The surface this antibody Fv covered was a largely hydrophobic patch on a (2Fe-2S) ferredoxin domain-containing protein from Eubacteriales. It took in a helical region, the edge of a strand and the adjoining loops, with exposed phenylalanines lying among small glycines and serines.

The target sequence: MEISVCVGSSCFLRGAPQVLEALQREIASHRLEQKVILKGSFCLNSCTRGVTVVLDQQVFTGVLPEAVPELFLSHVLAKLALQ

The starting Fv: VH: EVQLVQSGAEVKKPGASVKVSCKASGYTITDHEMYWVRQAPGQGLEWIGEIDPEDGETNFNEKFKSRATLTVDTSTSTAYLELSSLRSEDTAVYYCARGKTLDYWGQGTLVTVSS VL: DIQMTQSPSSLSASVGDRVTITCKASQNINKYLAWFQQKPGKAPKGLIYSAWLLMSGVPSRFSGSGSGTDFTLTISSLQPEDFATYYCQQFSGDSLTFGQGTKVEIK

Backbone model:
């Protein structure tokens, strides 16, 4: 599973480094380092709405660091369990 | 697709000025700061300054502050760097790049300053 | 002003070699560091952002590590297309500063 995080300058101002750190922490705490890969990408057109995160082809905008655990549970852990 | 397309190469004499353009497409120019970076032949990258296109605020590398002017024409989505009182040491490729993370770069503009 | 010091300034290596390039900041920049690759006549290309984050489309043989003042770019198995100049760039302070570059040459 690939997770992409926008690293454009607008997303950096809105907390992209903190979102990345939170995602790393979730991956490590669930021992998913070999199943989940983090990548950077440029925002397409909408960096002004906050941090954009792509989880297995699904786009989430306005992601805050504190929302990452729930997002990870509902869209990463749930999808891996369905395999 | 985000693109930054710069004006063509220039040859100038010492003491002249040069104005390099950078046309942005694929995004709204006022959403991101524009950065300017140069590279002298065989040398590394050097930051010149940046402009916030929304309010026109600029920040410069102190080395260039007295000679560099940054502007943006939002109606044409074009950023400009003007460098005055040119010297041979100003011979370089000049780049525009988007945002503090320099996520997209123009193709570069060679400015040659020769006596 | 935050000074960035790259090491080495140049290196010669063979295809398949492991290459390590270091970058040192004059003060703590947390993880606000990017690595760029530049080929002759081209604009720089971002490889790694936030010290460790591999950009989409960049081969997995590239990796980055470090925090604070000491940072490393590693190419695990050098390929012919990797012969280029590499720059680190900090974006923590009010100014941008680059390392002086590391030229990676064949042999």
């Amino acid at each position: 599973m690939e997770i992409s995080v926008c690293v454009g300058s607008s997303c950096f101002l809105r907390g992209a480094p903190q979102v990345l750190e939170a995602l790393q922490r979730e991956i490590a705490s669930h021992r998913l380092e070999q199943k989940v890969i983090l990548k950077g990408s440029f925002c397409l057109n909408s960096c002004t709405r906050g941090v954009t995160v792509v989880l297995d082809q699904q786009v989430f905008t306005g992601v805050l660091p504190e929302a990452v655990p729930e997002l990870f549970l509902s869209h990463v852990l749930a999808k891996l369990a369905l395999q | 697709e985000v693109q930054l397309v710069q004006s063509g190469a220039e040859v100038k004499k010492p003491g002249a000025s040069v104005k390099v353009s950078c046309k942005a497409s694929g995004y709204t120019i006022t959403d991101h700061e524009m950065y300017w970076v140069r590279q002298a032949p065989g040398q590394g990258l050097e930051w010149i300054g940046e402009i916030d296109p929304e309010d026109g605020e600029t920040n410069f590398n102190e080395k260039f502050k007295s000679r560099a002017t940054l502007t943006v024409d939002t109606s044409t989505s074009t950023a400009y760097l003007e460098l005055s009182s040119l010297r041979s040491e100003d011979t370089a490729v000049y780049y525009c790049a988007r945002g503090k993370t320099l996520d997209y770069w123009g193709q570069g503009t060679l400015v040659t300053v020769s006596s | 002003d935050i000074q960035m010091t790259q090491s080495p300034s140049s290196l010669s290596a063979s295809v398949g070699d492991r290459v390590t390039i270091t970058c040192k900041a004059s003060q703590n920049i947390n993880k606000y560091l990017a690595w760029f690759q530049q080929k002759p006549g081209k604009a720089p290309k971002g490889l790694i952002y936030s010290a460790w984050l591999l950009m989409s489309g960049v081969p997995s043989r590239f990796s980055g590590s470090g925090s604070g003042t000491d940072f490393t770019l590693t190419i695990s198995s050098l390929q012919p297309e990797d012969f280029a100049t590499y720059y680190c760039q900090q974006f923590s302070g009010d100014s941008l500063t680059f390392g002086q570059g590391t030229k990676v040459e064949i042999k």

Every structure and binding outcome here was computed from a model of the interface, and none was measured. Residues are numbered sequentially along each chain, without an antibody numbering scheme, and those labelled VH or VL belong to the binder.

In the starting model, CDR-L2 lay along the target strand. VL Trp52 and Leu53 covered target Leu20 and Leu38, VL Leu54 and Ser56 hydrogen-bonded through their backbones to target Gly40, and VL Met55 rested against target Val7 and Phe42. CDR-H3 reached target Val7, Phe12 and Phe42. Each round tested a substitution in the parent sequence, meaning the best design up to that point.

Round 1 tested VL Lys31Gln, and the bottom line was essentially unaffected predicted binding. This CDR-L1 lysine had only grazed target Gln24, and glutamine made no lasting contact. The positive charge apparently contributed little at this edge of the site, and the parent kept lysine.

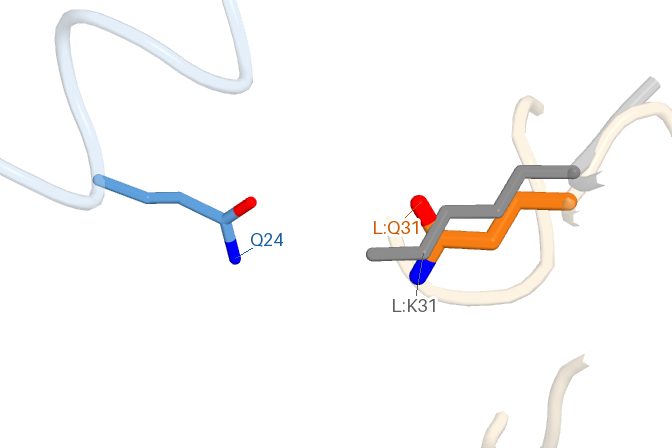
VL Lys31Gln beside target Gln24, with the old side chain in gray, the new one in orange and the target in blue. Each close-up shows one of several predicted models, with close polar atoms joined by dashes; the text follows the consensus of the predictions, so the two can differ.

With VH Tyr104His engineered in for round 2, the target was predicted to find the Fv much the same partner. The CDR-H3 tyrosine had leaned on target Phe42, whereas the smaller, more polar histidine did not settle against the target. That ring contact seemed dispensable, though with nothing gained, tyrosine stayed.

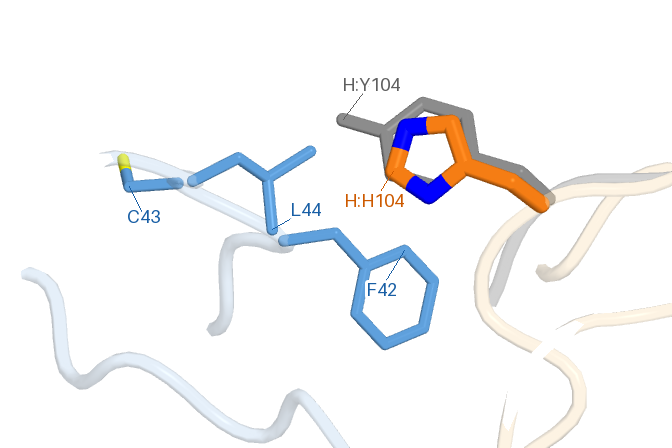
VH Tyr104His with target Phe42, Cys43 and Leu44.

Relative to the parent sequence, VL Tyr32His in round 3 made the modelled interaction neither clearly stronger nor weaker. Tyrosine in CDR-L1 had rested on target Pro17, a common pairing of an aromatic face with a proline ring. Histidine gave that up and only brushed target Phe12, suggesting that the proline contact was a modest contributor. The substitution was not kept.

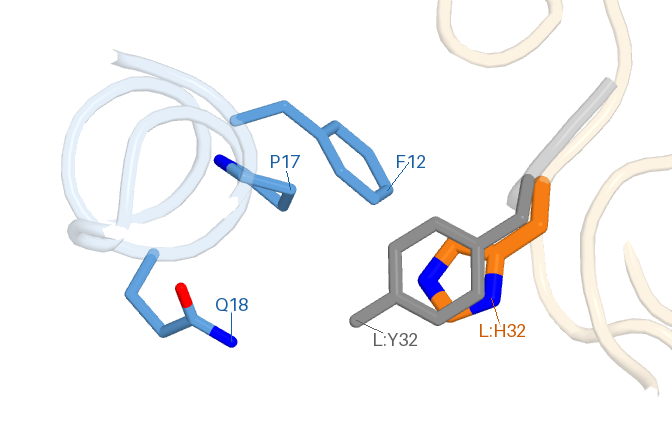
VL Tyr32His with target Phe12, Pro17 and Gln18.

Round 4 tried VH Tyr104Asn, and the upshot was about the same predicted binding. The short amide lost tyrosine's contact with target Phe42 and formed no stable replacement. Taken with the histidine result, this implied that the position did not need a ring at all. The parent was unchanged.

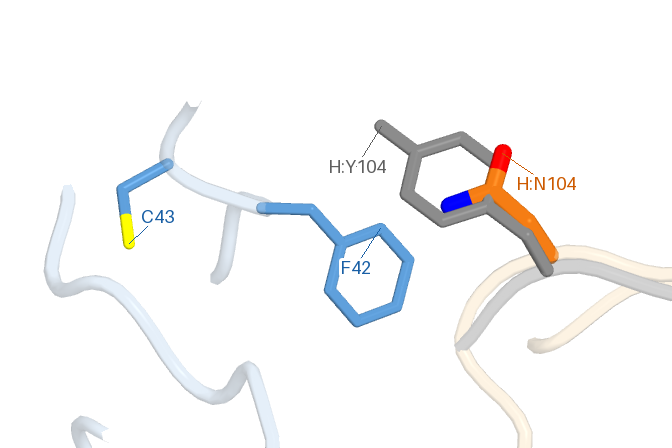
VH Tyr104Asn with target Phe42 and Cys43.

Given VL Phe91Met in round 5, the target was expected to find the Fv a tighter partner. Both the old and the new CDR-L3 side chain packed against target Phe12, so the contacts alone did not explain the gain. Methionine is flexible and its sulfur sits well against aromatic rings, so it may have fitted more comfortably than a rigid phenyl group. VL Met91 entered the parent sequence.

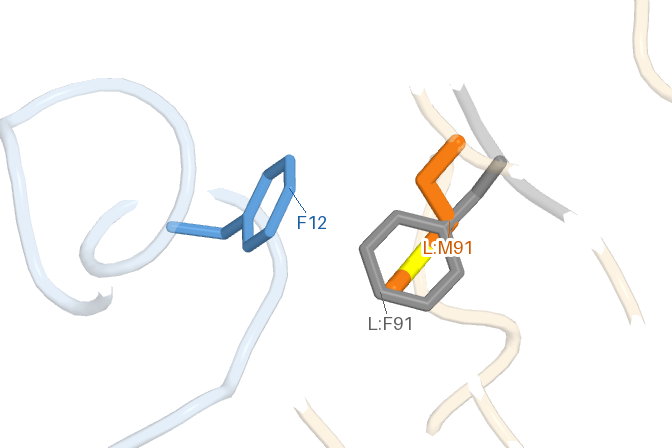
VL Phe91Met with target Phe12.

Compared with that new parent, VL Leu54Glu in round 6 left the computed interaction about as strong as before. Glutamate preserved this CDR-L2 position's backbone hydrogen bond to target Gly40 and added a salt bridge to target Lys39, while VH Asp31 picked up a hydrogen bond to target Ser46. Exposed charge pairs often barely repay the cost of shedding water, which may have applied here. Leucine was retained.

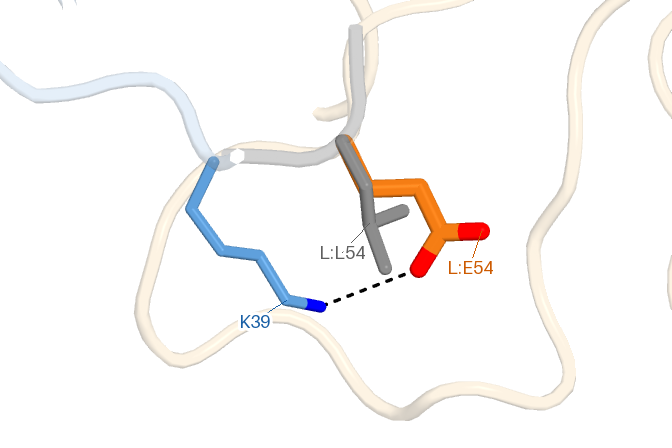
VL Leu54Glu with target Lys39.

For VL Leu54Trp in round 7, the bottom line was far poorer predicted binding. Leucine had sat with its backbone bonded to target Gly40, but with tryptophan the model could not place the Fv reliably, so there were no new contacts to interpret. Since glutamate had been accepted, the bulky indole may have disturbed the loop or its approach to the strand. It was discarded.

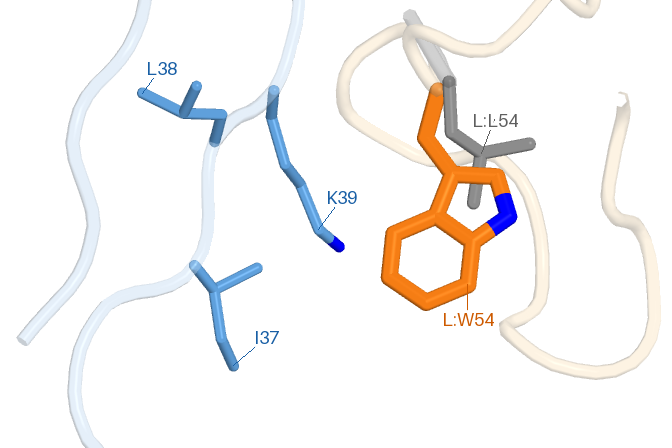
VL Leu54Trp with target Ile37, Leu38 and Lys39.

With VL Ser92Tyr built in for round 8, the target was predicted to meet a practically unchanged partner. Neither serine nor the much larger tyrosine held a contact with the target. Although next to VL Met91 in CDR-L3, this position seemed to lie outside the interface, and serine remained.

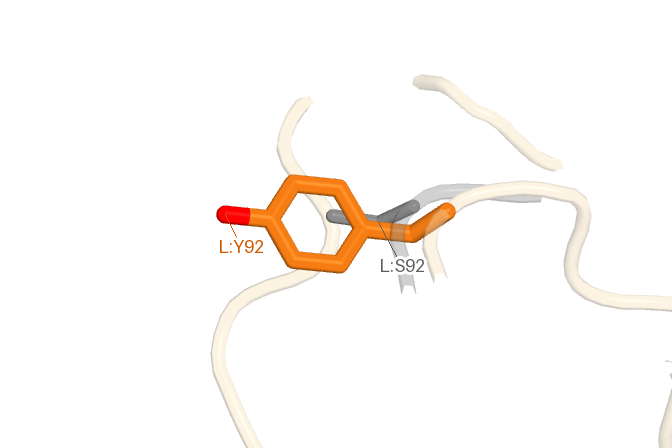
VL Ser92Tyr, with no target residue near enough to draw.

Against the parent, VL Leu54Ile in round 9 made the predicted interaction no stronger or weaker to speak of. Isoleucine kept the backbone bond to target Gly40 and lay against target Lys39, and elsewhere VH Asp103 came up against target Gly8. The position evidently accepted medium-sized side chains, charged or not, probably because its main job was done by the backbone. Leucine stayed.

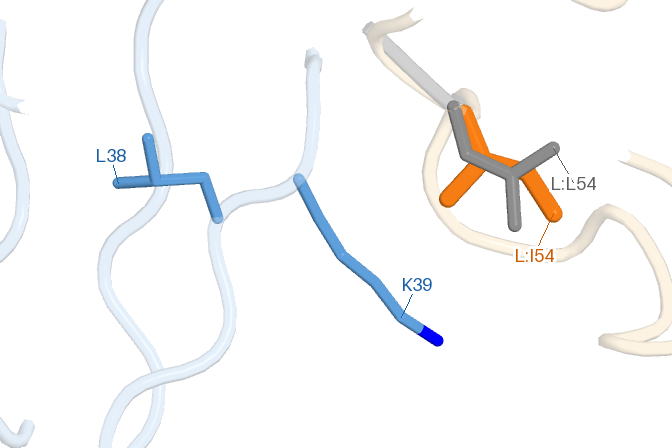
VL Leu54Ile with target Leu38 and Lys39.

Round 10 brought VH Asp103Glu, and the net result was improved predicted binding. Aspartate in CDR-H3 had touched target Phe42 and hydrogen-bonded to the backbone of target Ser9. Glutamate did both, and it also bonded to the Ser9 side chain and packed against target Gly8. With the charge unchanged, the likely benefit was reach: an extra methylene let the carboxylate engage the serine more fully. VH Glu103 was carried forward.

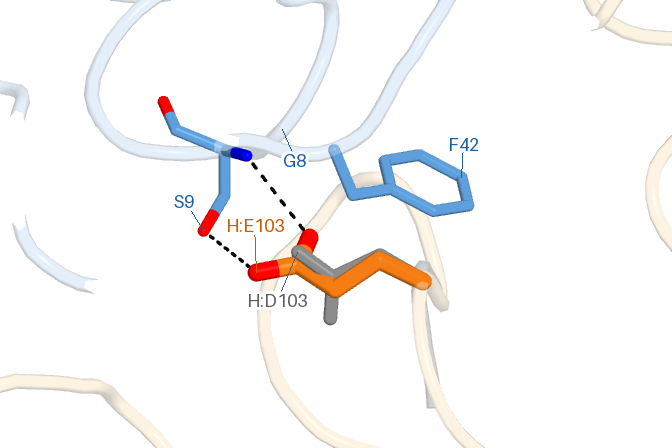
VH Asp103Glu with target Gly8, Ser9 and Phe42.

Once VL Ser50Leu was introduced in round 11, the target was expected to find the Fv a tighter partner. The small CDR-L2 serine had scarcely reached target Pro17 and Leu20, whereas leucine packed against target Phe12 and Pro17. It plausibly filled an underused hydrophobic space where a hydroxyl had little to offer. VH His32 also gained a hydrogen bond to target Ser10, which may have shared in the effect. VL Leu50 joined the parent sequence.

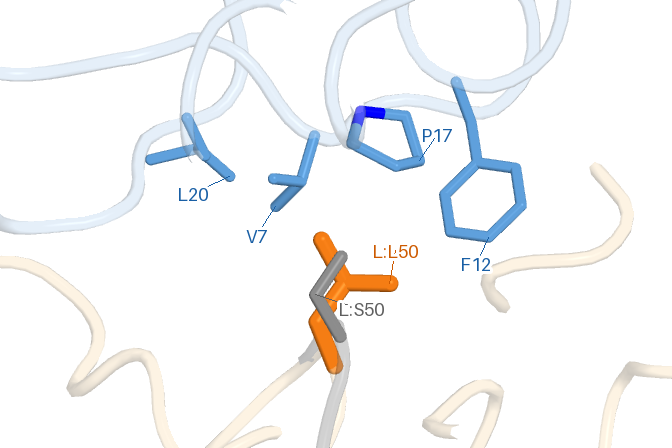
VL Ser50Leu with target Val7, Phe12, Pro17 and Leu20.

Relative to this parent, VH Gly99Ser in round 12 made the modelled interaction weaker. Glycine in CDR-H3 had only skimmed target Ser9, and serine formed a hydrogen bond to it. However, VH His32 lost its bond to target Ser10, and VH Thr101 lost its bonds to the backbone of target Val7 and Ser9. Adding even a small side chain probably shifted the loop, buying a local bond at the expense of the surrounding network. Glycine was kept.

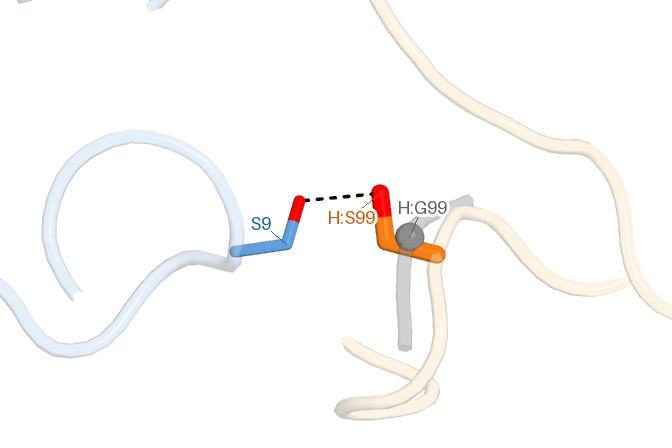
VH Gly99Ser with target Ser9.

The bottom line on VH Tyr104Phe, in round 13, was little change in predicted binding. Tyrosine had packed on target Phe42, while phenylalanine made only glancing contact with target Phe42 and Leu44. As with histidine and asparagine, loosening this contact had no evident cost, and the parent again kept tyrosine.

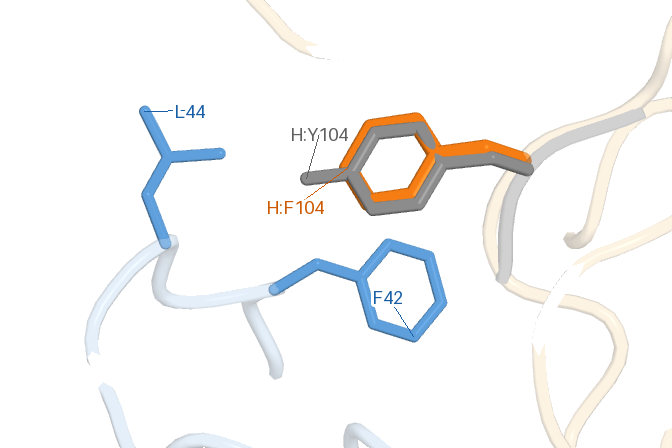
VH Tyr104Phe with target Phe42 and Leu44.

When VL Ser92Tyr was tried on the updated parent in round 14, the target was predicted to find it an equivalent partner. Once more, neither side chain engaged the target in any sustained way. The substitutions adopted since round 8 had apparently not brought this position into play, so serine stayed.

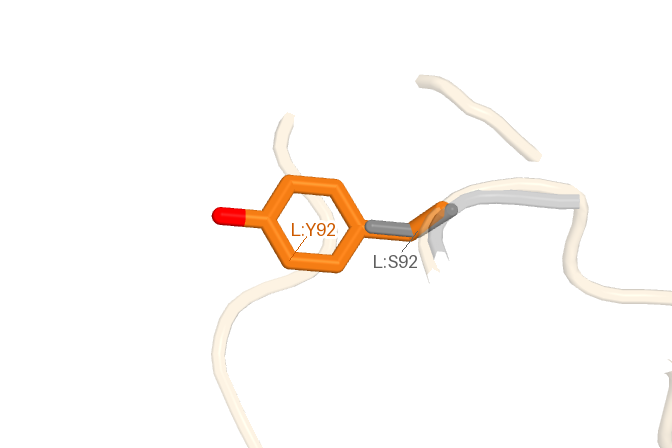
VL Ser92Tyr in the updated parent, with no target residue within drawing range.

Set against the parent, VH Glu103Asp in round 15 weakened the computed interaction. Aspartate still touched target Phe42 and bonded to the backbone of target Ser9, but it lost the Ser9 side-chain bond and the packing on target Gly8. VH His32 also switched its hydrogen bond from target Ser10 to Ser9. This reversal supported side-chain length as the explanation for round 10, now with VL Leu50 present, and glutamate was retained.

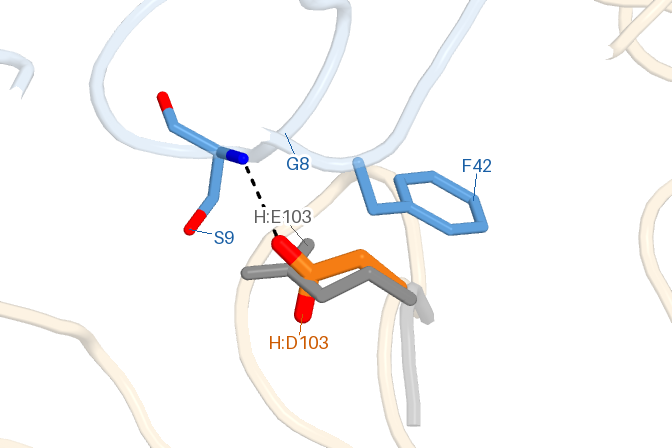
VH Glu103Asp with target Gly8, Ser9 and Phe42.

Round 16 tested VL Ser56Ala, which came down to roughly unaffected predicted binding. Serine and alanine made the same backbone hydrogen bond from CDR-L2 to target Gly40. Such a bond needs no hydroxyl, which would explain why the two were interchangeable. The parent kept serine.

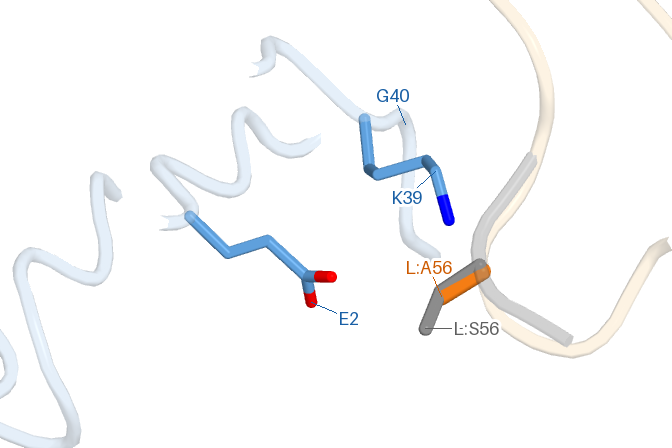
VL Ser56Ala with target Glu2, Lys39 and Gly40.

With VL Tyr49Asn engineered in for round 17, the target was expected to find the Fv a looser partner. This framework tyrosine had packed against target Val7 and Phe42, and asparagine reached only Val7. VH Thr101 also lost its bond to the target Val7 backbone and its contact with target Phe12, although VH Tyr104 gained a bond to the target Phe42 backbone. The large ring may have both covered hydrophobic surface and supported CDR-H3, and it was kept.

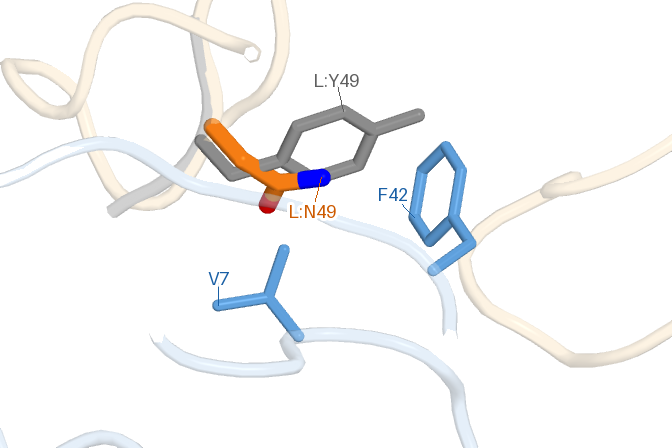
VL Tyr49Asn with target Val7 and Phe42.

Relative to the parent, VL Tyr49His in round 18 made the predicted interaction weaker. Histidine touched target Val7 and Phe42 just as tyrosine had, so the pattern of contacts did not account for the loss. Asparagine and histidine are both smaller and more polar than tyrosine, and perhaps neither covered this patch as well. Tyrosine stayed.

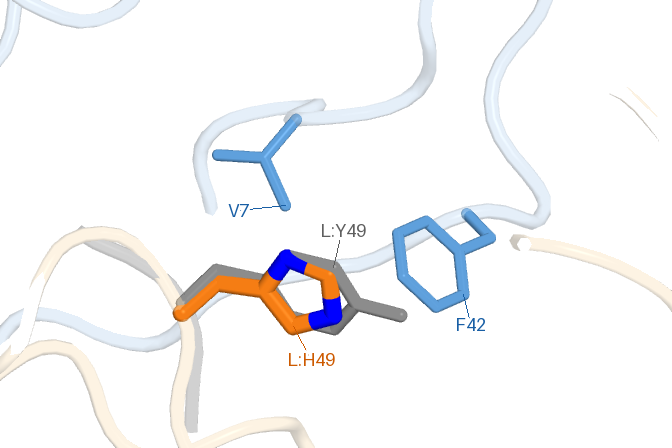
VL Tyr49His with target Val7 and Phe42.

The best design overall combined VH Asp103Glu with VL Ser50Leu/Phe91Met. It was predicted to bind far better than the starting Fv, although confidence in its modelled interface was only moderate.

Its sequence: VH: EVQLVQSGAEVKKPGASVKVSCKASGYTITDHEMYWVRQAPGQGLEWIGEIDPEDGETNFNEKFKSRATLTVDTSTSTAYLELSSLRSEDTAVYYCARGKTLEYWGQGTLVTVSS VL: DIQMTQSPSSLSASVGDRVTITCKASQNINKYLAWFQQKPGKAPKGLIYLAWLLMSGVPSRFSGSGSGTDFTLTISSLQPEDFATYYCQQMSGDSLTFGQGTKVEIK

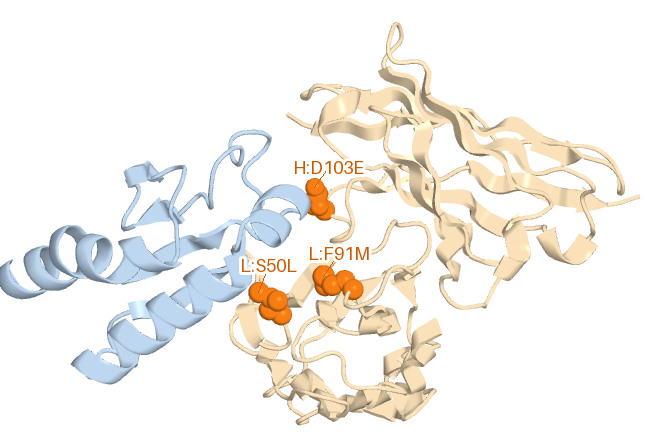
The whole final complex, with the target in pale blue, the Fv in pale orange and the side chains that differ from the start as orange spheres.

For this target, the predictions favored hydrophobic cover on Phe12 and Pro17, supplied by methionine at VL 91 and leucine at VL 50, and a full-sized tyrosine at VL 49 over target Val7 and Phe42. The polar stretch around target Ser9 and Ser10 was best served by the reach of glutamate at VH 103, with glycine at VH 99 leaving the bonds from VH Thr101 and His32 intact. Along the target strand, VL 54 and 56 held Gly40 through their backbones and accepted modest side-chain changes. VL Trp52, Leu53 and Met55 provided hydrophobic packing there, but they were never varied, so their importance was inferred from contacts alone.

The substitutions tried at VL 31, 32 and 92 and at VH 104 offered no predicted benefit, nor did a salt bridge to target Lys39. The models argued against shortening VH Glu103, putting serine at VH 99, replacing VL Tyr49 with a smaller polar residue and, most strongly, placing tryptophan at VL 54.